# Side-chain replacements in a minibinder against a bacterial dehydratase

A phenylalanine on a β-strand marks this site on 4a-hydroxytetrahydrobiopterin dehydratase from Alphaproteobacteria. An 87-residue minibinder lays its first strand alongside that strand and rests its first helix against the neighboring helical surface.

Target sequence: MTQATECVPCSEGTGVLDQARIEEGLESLPGWEQRDNTIFKRYAFKGFAKATQMANLVAWHSDKMGHHADISFGWGYCEVVYTSHEAGGLTENDFLCAIRLEALLD

Starting binder sequence: MRFTLNFNEDDPNFPEYKRRYAREMEANLLREAARMGGDIELIIIMDGTDPETGEPVRTTETINIEYDPETGEVRRTSTVTRERRPR

In silico complex, binder last:
Amino acid sequence: MTQATECVPCSEGTGVLDQARIEEGLESLPGWEQRDNTIFKRYAFKGFAKATQMANLVAWHSDKMGHHADISFGWGYCEVVYTSHEAGGLTENDFLCAIRLEALLD
Amino acid sequence: MRFTLNFNEDDPNFPEYKRRYAREMEANLLREAARMGGDIELIIIMDGTDPETGEPVRTTETINIEYDPETGEVRRTSTVTRERRPR
């Protein structure tokens, strides 16, 4: 049974993951990569309509989780980027959102 | 919440209707900002070629959609920049 849950709000300067935890989290997220204090995945689609549909889905998912991705899209692609701006780095929320997004797409 | 929408006019798969879509998306996001009571940033990037000089150019429109919790109103502001595409 899959059930969506909201991310837990982070306090500034708390909950930031160290590199070992980030690498561990990425092992369970095929296709996701780290860049600086973010994790991201670029999804490929045919045409613009499907990229737009993905962007809308991620926006809905972000609202449901209470934690928002930065969404960049265009013809044939949608790139989803998570980071925890309030905390100043990656937190468990970023990985939870990415994991739940992948489950939603499965 | 930030959306970045990218177009490339030099891409052979780029039909003109994409510009209309950017305006439709902006209209939807204005409604969404009012519904959720929150701010939205929409960045529209259009890469292309200056037809007079042949130089690669990038036009960036940054649209800030700001919700005012005291009035319940949404305020739209934007800036547009045009530059040679980054090297």
């Amino acid at each position: 049974m899959t059930q969506a849950t909201e991310c837990v709000p982070c306090s500034e300067g708390t909950g930031v993951l160290d590199q070992a935890r980030i690498e561990e989290g990425l092992e369970s997220l095929p296709g996701w990569e780290q860049r600086d204090n973010t994790i991201f995945k670029r999804y490929a689609f045919k045409g613009f309509a499907k990229a737009t549909q993905m962007a809308n889905l991620v926006a809905w998912h972000s609202d449901k989780m209470g934690h928002h991705a930065d969404i960049s899209f265009g013809w044939g692609y949608c790139e989803v980027v998570y980071t925890s701006h309030e905390a100043g780095g990656l937190t468990e929320n970023d990985f939870l959102c990415a994991i739940r997004l992948e489950a939603l797409l499965d | 919440m930030r959306f970045t929408l990218n177009f490339n006019e030099d891409d052979p798969n780029f039909p003109e209707y994409k510009r209309r879509y950017a305006r439709e998306m902006e209209a939807n996001l204005l409604r969404e900002a009012a519904r959720m009571g929150g701010d939205i940033e929409l960045i529209i990037i259009m890469d292309g070629t200056d037809p007079e000089t042949g130089e690669p150019v990038r036009t960036t429109e940054t649209i800030n959609i700001e919700y005012d919790p005291e009035t319940g109103e949404v305020r739209r502001t934007s800036t547009v920049t045009r530059e040679r595409r980054p090297r």

All structures here, and all verdicts on binding, come from computation rather than measurement. Each trial makes one replacement in the binder and compares it with the reference, the best design up to that point.

1. N6I replaces binder Asn6, a strand residue that hydrogen-bonds to target Ser72, Tyr77 and the backbone of that phenylalanine, Phe73. Is it expected to enhance or reduce affinity? Prediction: reduce it greatly. No reliable bound structure emerges. Isoleucine's side chain cannot form hydrogen bonds, so it probably leaves this polar patch without a partner.

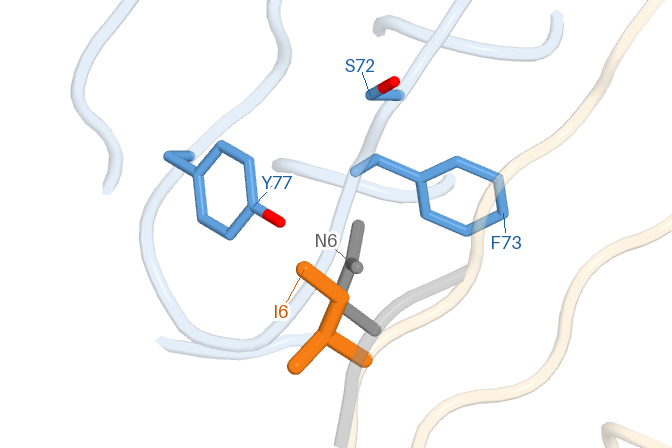
N6I beside target Ser72, Phe73 and Tyr77, with the old side chain gray, the new one orange and target residues blue. These views use one predicted model apiece and draw its polar contacts as dashes; the text goes by what most predictions agree on, which may be fewer bonds.

2. N6L puts leucine in place of the same hydrogen-bonding asparagine. Does it impair binding? Prediction: yes, severely. Again the binder cannot be placed with any certainty. Two differently branched hydrocarbons fare alike, which suggests that the missing amide matters more than shape.

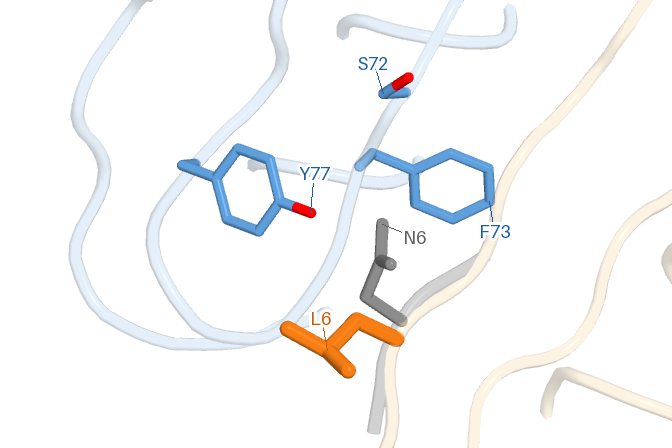
N6L with target Ser72, Phe73 and Tyr77.

3. L5V shortens binder Leu5, which reaches from the strand to target Phe48 and Phe73. Would the binder hold on more firmly? Prediction: no, about as firmly as before, so the reference stays. Valine touches both rings too, and leucine's extra carbon appears to add little.

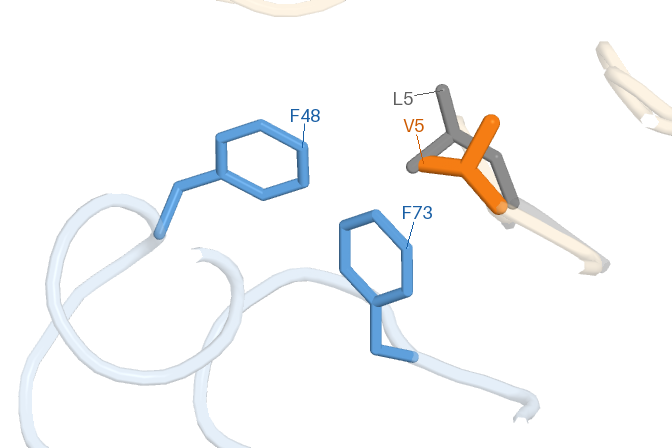
L5V near target Phe48 and Phe73.

4. F7Y adds a hydroxyl to binder Phe7, a strand residue lying against target Phe48. Should it go into an affinity-maturation round? Prediction: optional, as binding seems unaffected, and it is not carried forward. Tyrosine keeps the Phe48 contact, presumably through the ring both residues share.

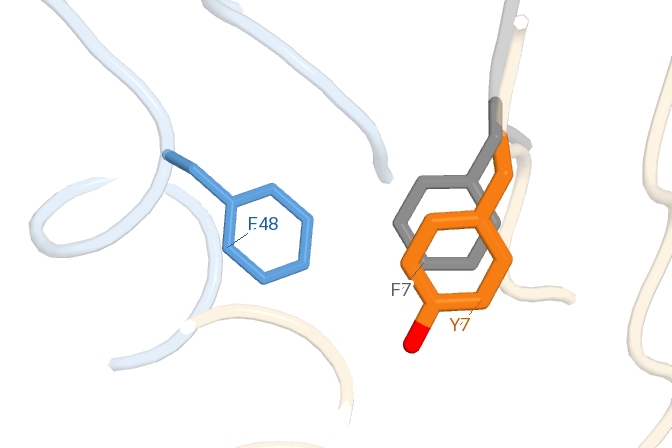
F7Y next to target Phe48.

5. L5Q brings a polar amide to where binder Leu5 meets target Phe48 and Phe73. In which direction does binding move, if at all? Prediction: upward, and this variant becomes the reference. Gln5 stays against Phe73 but loses Phe48. A slender chain with a polar tip may suit a partly exposed spot, though the contacts do not explain the gain.

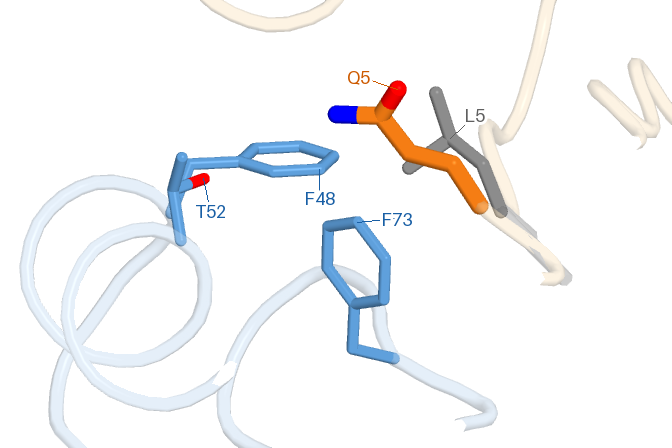
L5Q among target Phe48, Thr52 and Phe73.

6. Y21E replaces binder Tyr21, a helix residue that covers target Phe48, Ala49 and Thr52. Is binding better or worse than in the reference? Prediction: worse. Glu21 reaches only Phe48, and binder Met25 loses touch with target Ala55. A smaller, charged side chain is probably a poor cover for this largely nonpolar patch.

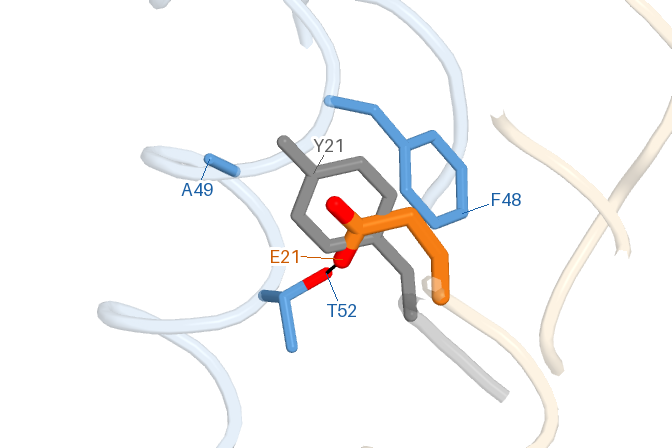
Y21E facing target Phe48, Ala49 and Thr52.

7. N28Q lengthens binder Asn28, a helix residue that lies against target Asn56 and hydrogen-bonds to it. Is affinity expected to rise or fall? Prediction: fall sharply. Gln28 keeps a hydrogen bond to Asn56 but loses the close packing, and binder Met25 parts from target Ala55. The chemistry is unchanged, so the extra length likely spoils the fit between the helices.

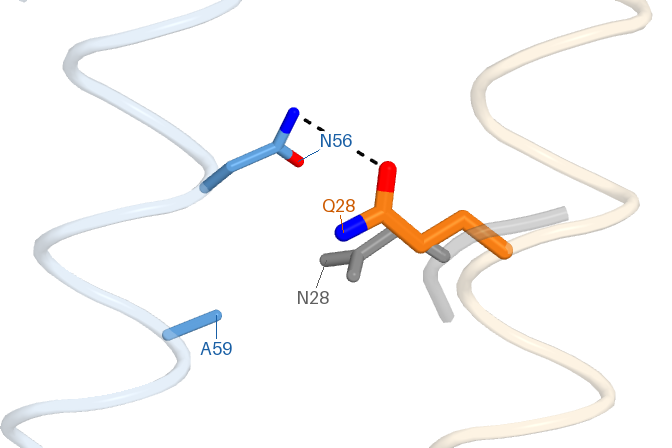
N28Q opposite target Asn56 and Ala59.

8. E32L replaces binder Glu32, whose negative charge sits on the helix close to that of target Asp63. Does this impair binding? Prediction: no, it improves binding, and E32L joins L5Q in the reference. Leu32 nestles against target Ala59 and Asp63, while binder Arg35 gains contact with target Trp60. The likely benefit is twofold: charge repulsion disappears and packing takes its place.

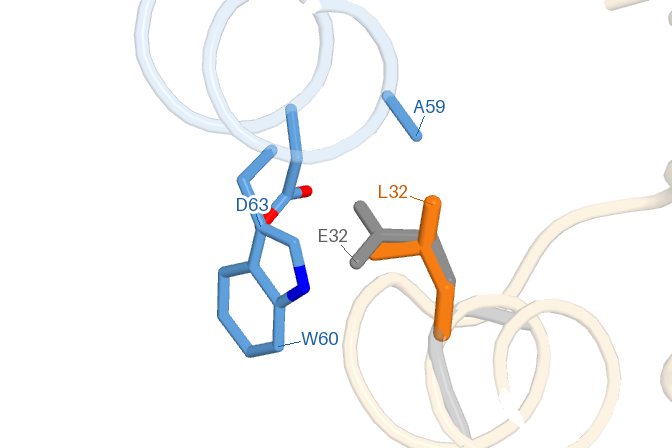
E32L with target Ala59, Trp60 and Asp63.

9. Q5F puts an aromatic ring where binder Gln5 leans on target Phe73. Would the binder grip more firmly? Prediction: no, far less firmly. Phe5 touches target Phe48 and Phe73, and binder Met1 reaches target Ala59. However, binder Asn6 loses a hydrogen bond to the Phe73 backbone, and binder Asn28 loses its bond to target Asn56. Since leucine, valine and glutamine all fit, the ring's bulk probably pushes these partners out of alignment.

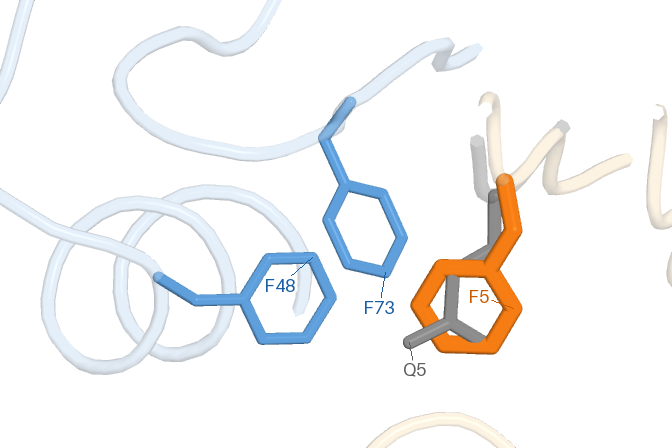
Q5F beside target Phe48 and Phe73.

10. Y17R replaces binder Tyr17, a helix residue resting on target Phe48 and Trp75. Does it belong in an affinity-maturation round? Prediction: no, it seems to undermine binding. Arg17 touches the same residues, and binder Phe3 gains target Ala55, so no lost contact explains the drop. The target's rings may prefer a neutral aromatic neighbor to a flexible, charged one.

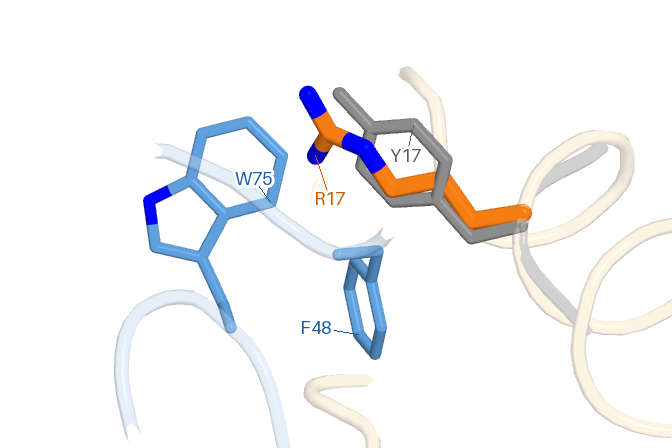
Y17R near target Phe48 and Trp75.

11. T4G removes the side chain of binder Thr4, which touches target Ser72 while its backbone pairs with target Ile71 and Phe73. Which way, if any, does binding shift? Prediction: steeply downward. Gly4 keeps the backbone hydrogen bonds and binder Met1 gains target Ala59, but the Ser72 contact goes. Threonine favors β-strands, so flexible glycine probably loosens the strand as well.

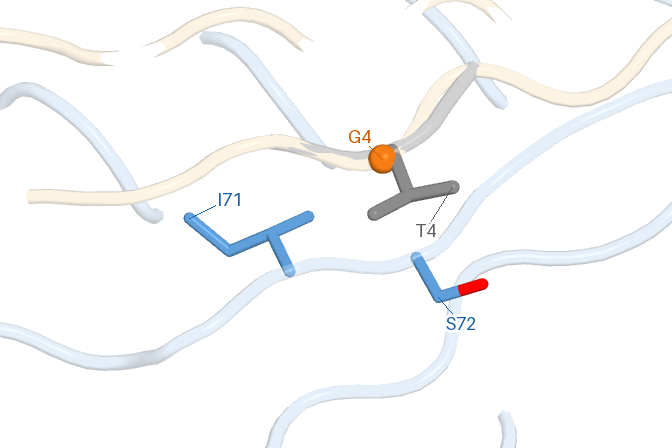
T4G alongside target Ile71 and Ser72.

12. R2Q removes the charge of binder Arg2, whose backbone hydrogen-bonds to target Asp70 and Ile71. Does it bind better or worse than the reference? Prediction: neither, binding looks about equal, and Arg2 stays. Gln2 keeps the backbone pairing with Ile71 and loses the Asp70 bond, suggesting that neither that bond nor the charge is essential.

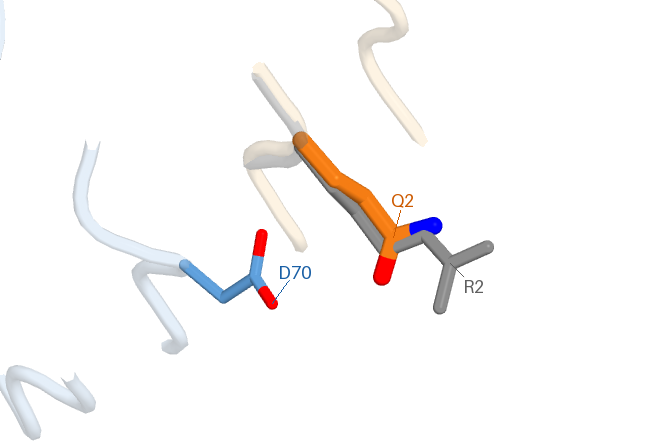
R2Q next to target Asp70.

13. M1V replaces binder Met1, which touches target His68 from the start of the strand. Should we expect higher or lower affinity? Prediction: much lower. Val1 still meets His68. Elsewhere, binder Phe3 and Met25 gain target Ala55 and Thr52 respectively, while binder Leu32 loses target Asp63. Short, branched valine may seat the binder differently, though these shifts hardly account for so large a drop.

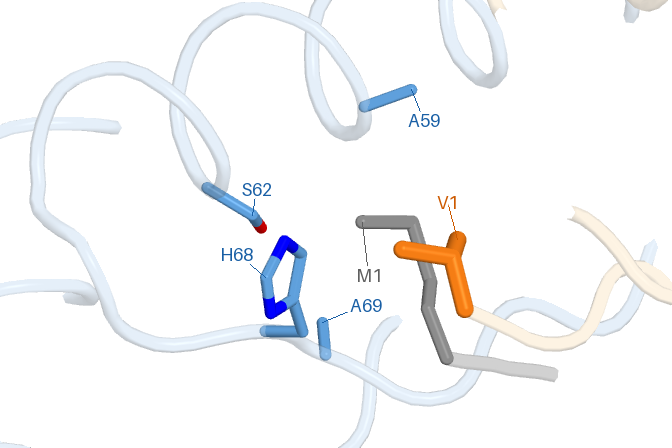
M1V among target Ala59, Ser62, His68 and Ala69.

14. F3I replaces binder Phe3, a strand residue whose ring lies against target Ala59, Ile71 and Phe73. Is binding impaired? Prediction: no, it improves, and F3I enters the reference. Ile3 keeps Ile71 and Phe73, and binder Met1 takes over Ala59. Isoleucine is smaller and well suited to strands, which may let the surfaces settle together more comfortably.

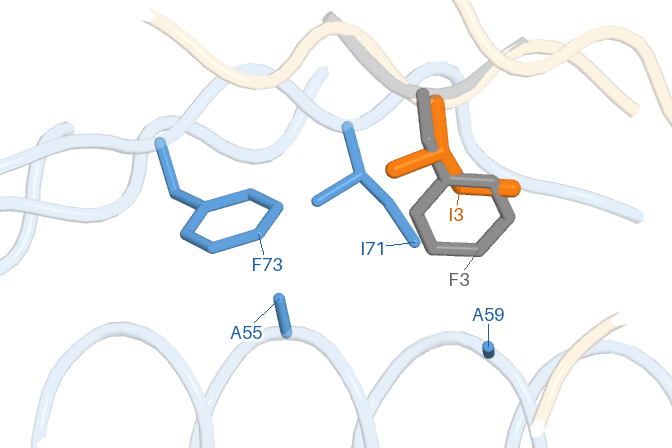
F3I with target Ala55, Ala59, Ile71 and Phe73.

15. R31L replaces binder Arg31, a helix residue that only grazes target Trp60. Would leucine give a firmer hold? Prediction: no, a weaker one. Leu31 finds no lasting contact, and binder Arg35 loses its salt bridge to target Asp63. That loss may outweigh the new contacts of binder Gln5 with target Phe48 and binder Asn13 with target Trp75.

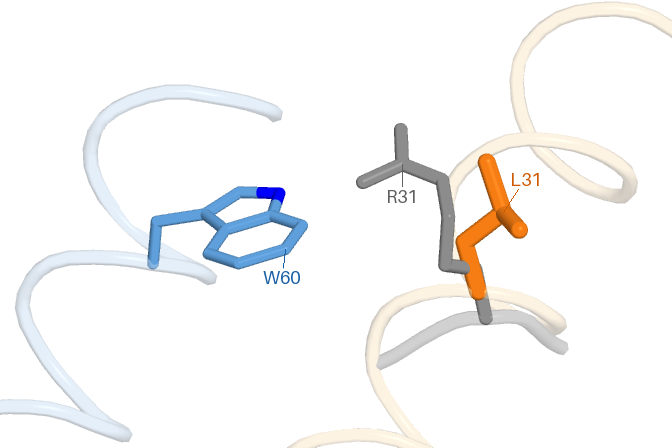
R31L near target Trp60.

16. R2K keeps the positive charge of binder Arg2, whose backbone pairs with target Ile71. Should it advance to affinity maturation? Prediction: no, it seems to weaken binding. Lys2 preserves the pairing, and binder Gln5 and Asn13 again pick up target Phe48 and Trp75. However, binder Met25 and Asn28 lose their packing against target Ala55 and Asn56. Since neutral glutamine is tolerated, this distant shift seems a likelier cause than charge, but its origin is unclear.

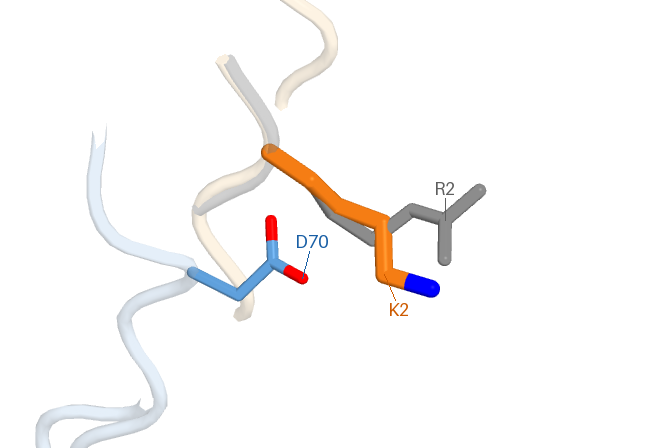
R2K beside target Asp70.

17. N13G strips the side chain from binder Asn13, a loop residue with no consistent target contact in the reference. In which direction does binding go, if either? Prediction: upward, and N13G is kept. Gly13 only brushes target Trp75, but binder Asp11 and Pro12 now lie against that residue. Binder Gln5 gains target Phe48, while binder Tyr21 loses target Thr52. Glycine's backbone freedom probably lets the loop settle around the tryptophan.

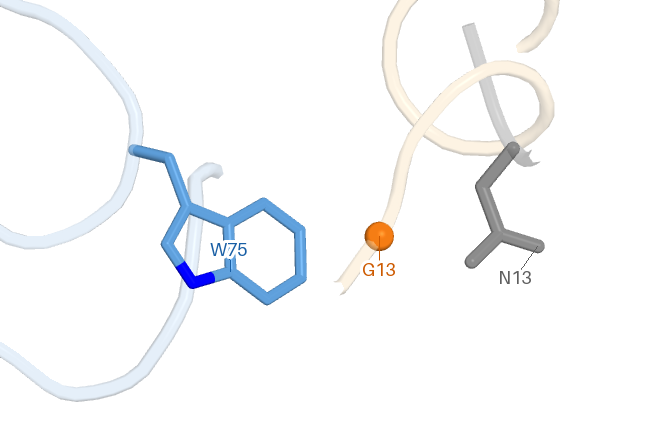
N13G near target Trp75, with the old binder superimposed on the new pose.

The best design of the series carries F3I, L5Q, N13G and E32L. It is predicted to bind far better than the start, and its interface is modelled with confidence.

Final binder sequence: MRITQNFNEDDPGFPEYKRRYAREMEANLLRLAARMGGDIELIIIMDGTDPETGEPVRTTETINIEYDPETGEVRRTSTVTRERRPR

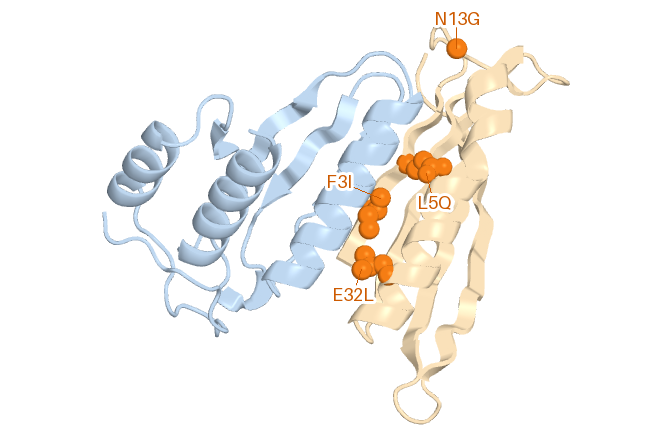
The whole final complex, with the target pale blue, the binder pale orange and side chains that differ from the start as orange spheres.

What does this target want from a binder? The predictions favor a strand that pairs with the backbone of target Ile71 and Phe73. Along that binder strand, they favor long, flexible Met1, compact hydrophobic Ile3, strand-friendly Thr4, slender Gln5, and Asn6 to hydrogen-bond with target Ser72, Phe73 and Tyr77. Position 2 accepts arginine or glutamine better than lysine, and position 7 takes phenylalanine or tyrosine.

On the binder's helix, they favor aromatic Tyr17 and Tyr21 around target Phe48, short Asn28 opposite target Asn56, and nonpolar Leu32 with positive Arg35 near target Asp63. Arg31 is preferred to leucine despite its marginal contact, and Gly13 suits the loop beside target Trp75.

The predictions argue against hydrophobic replacements at binder position 6, a bulky ring at 5, glycine at 4, valine at 1, a longer amide at 28, charged substitutes for the helix tyrosines, and a negative charge facing target Asp63.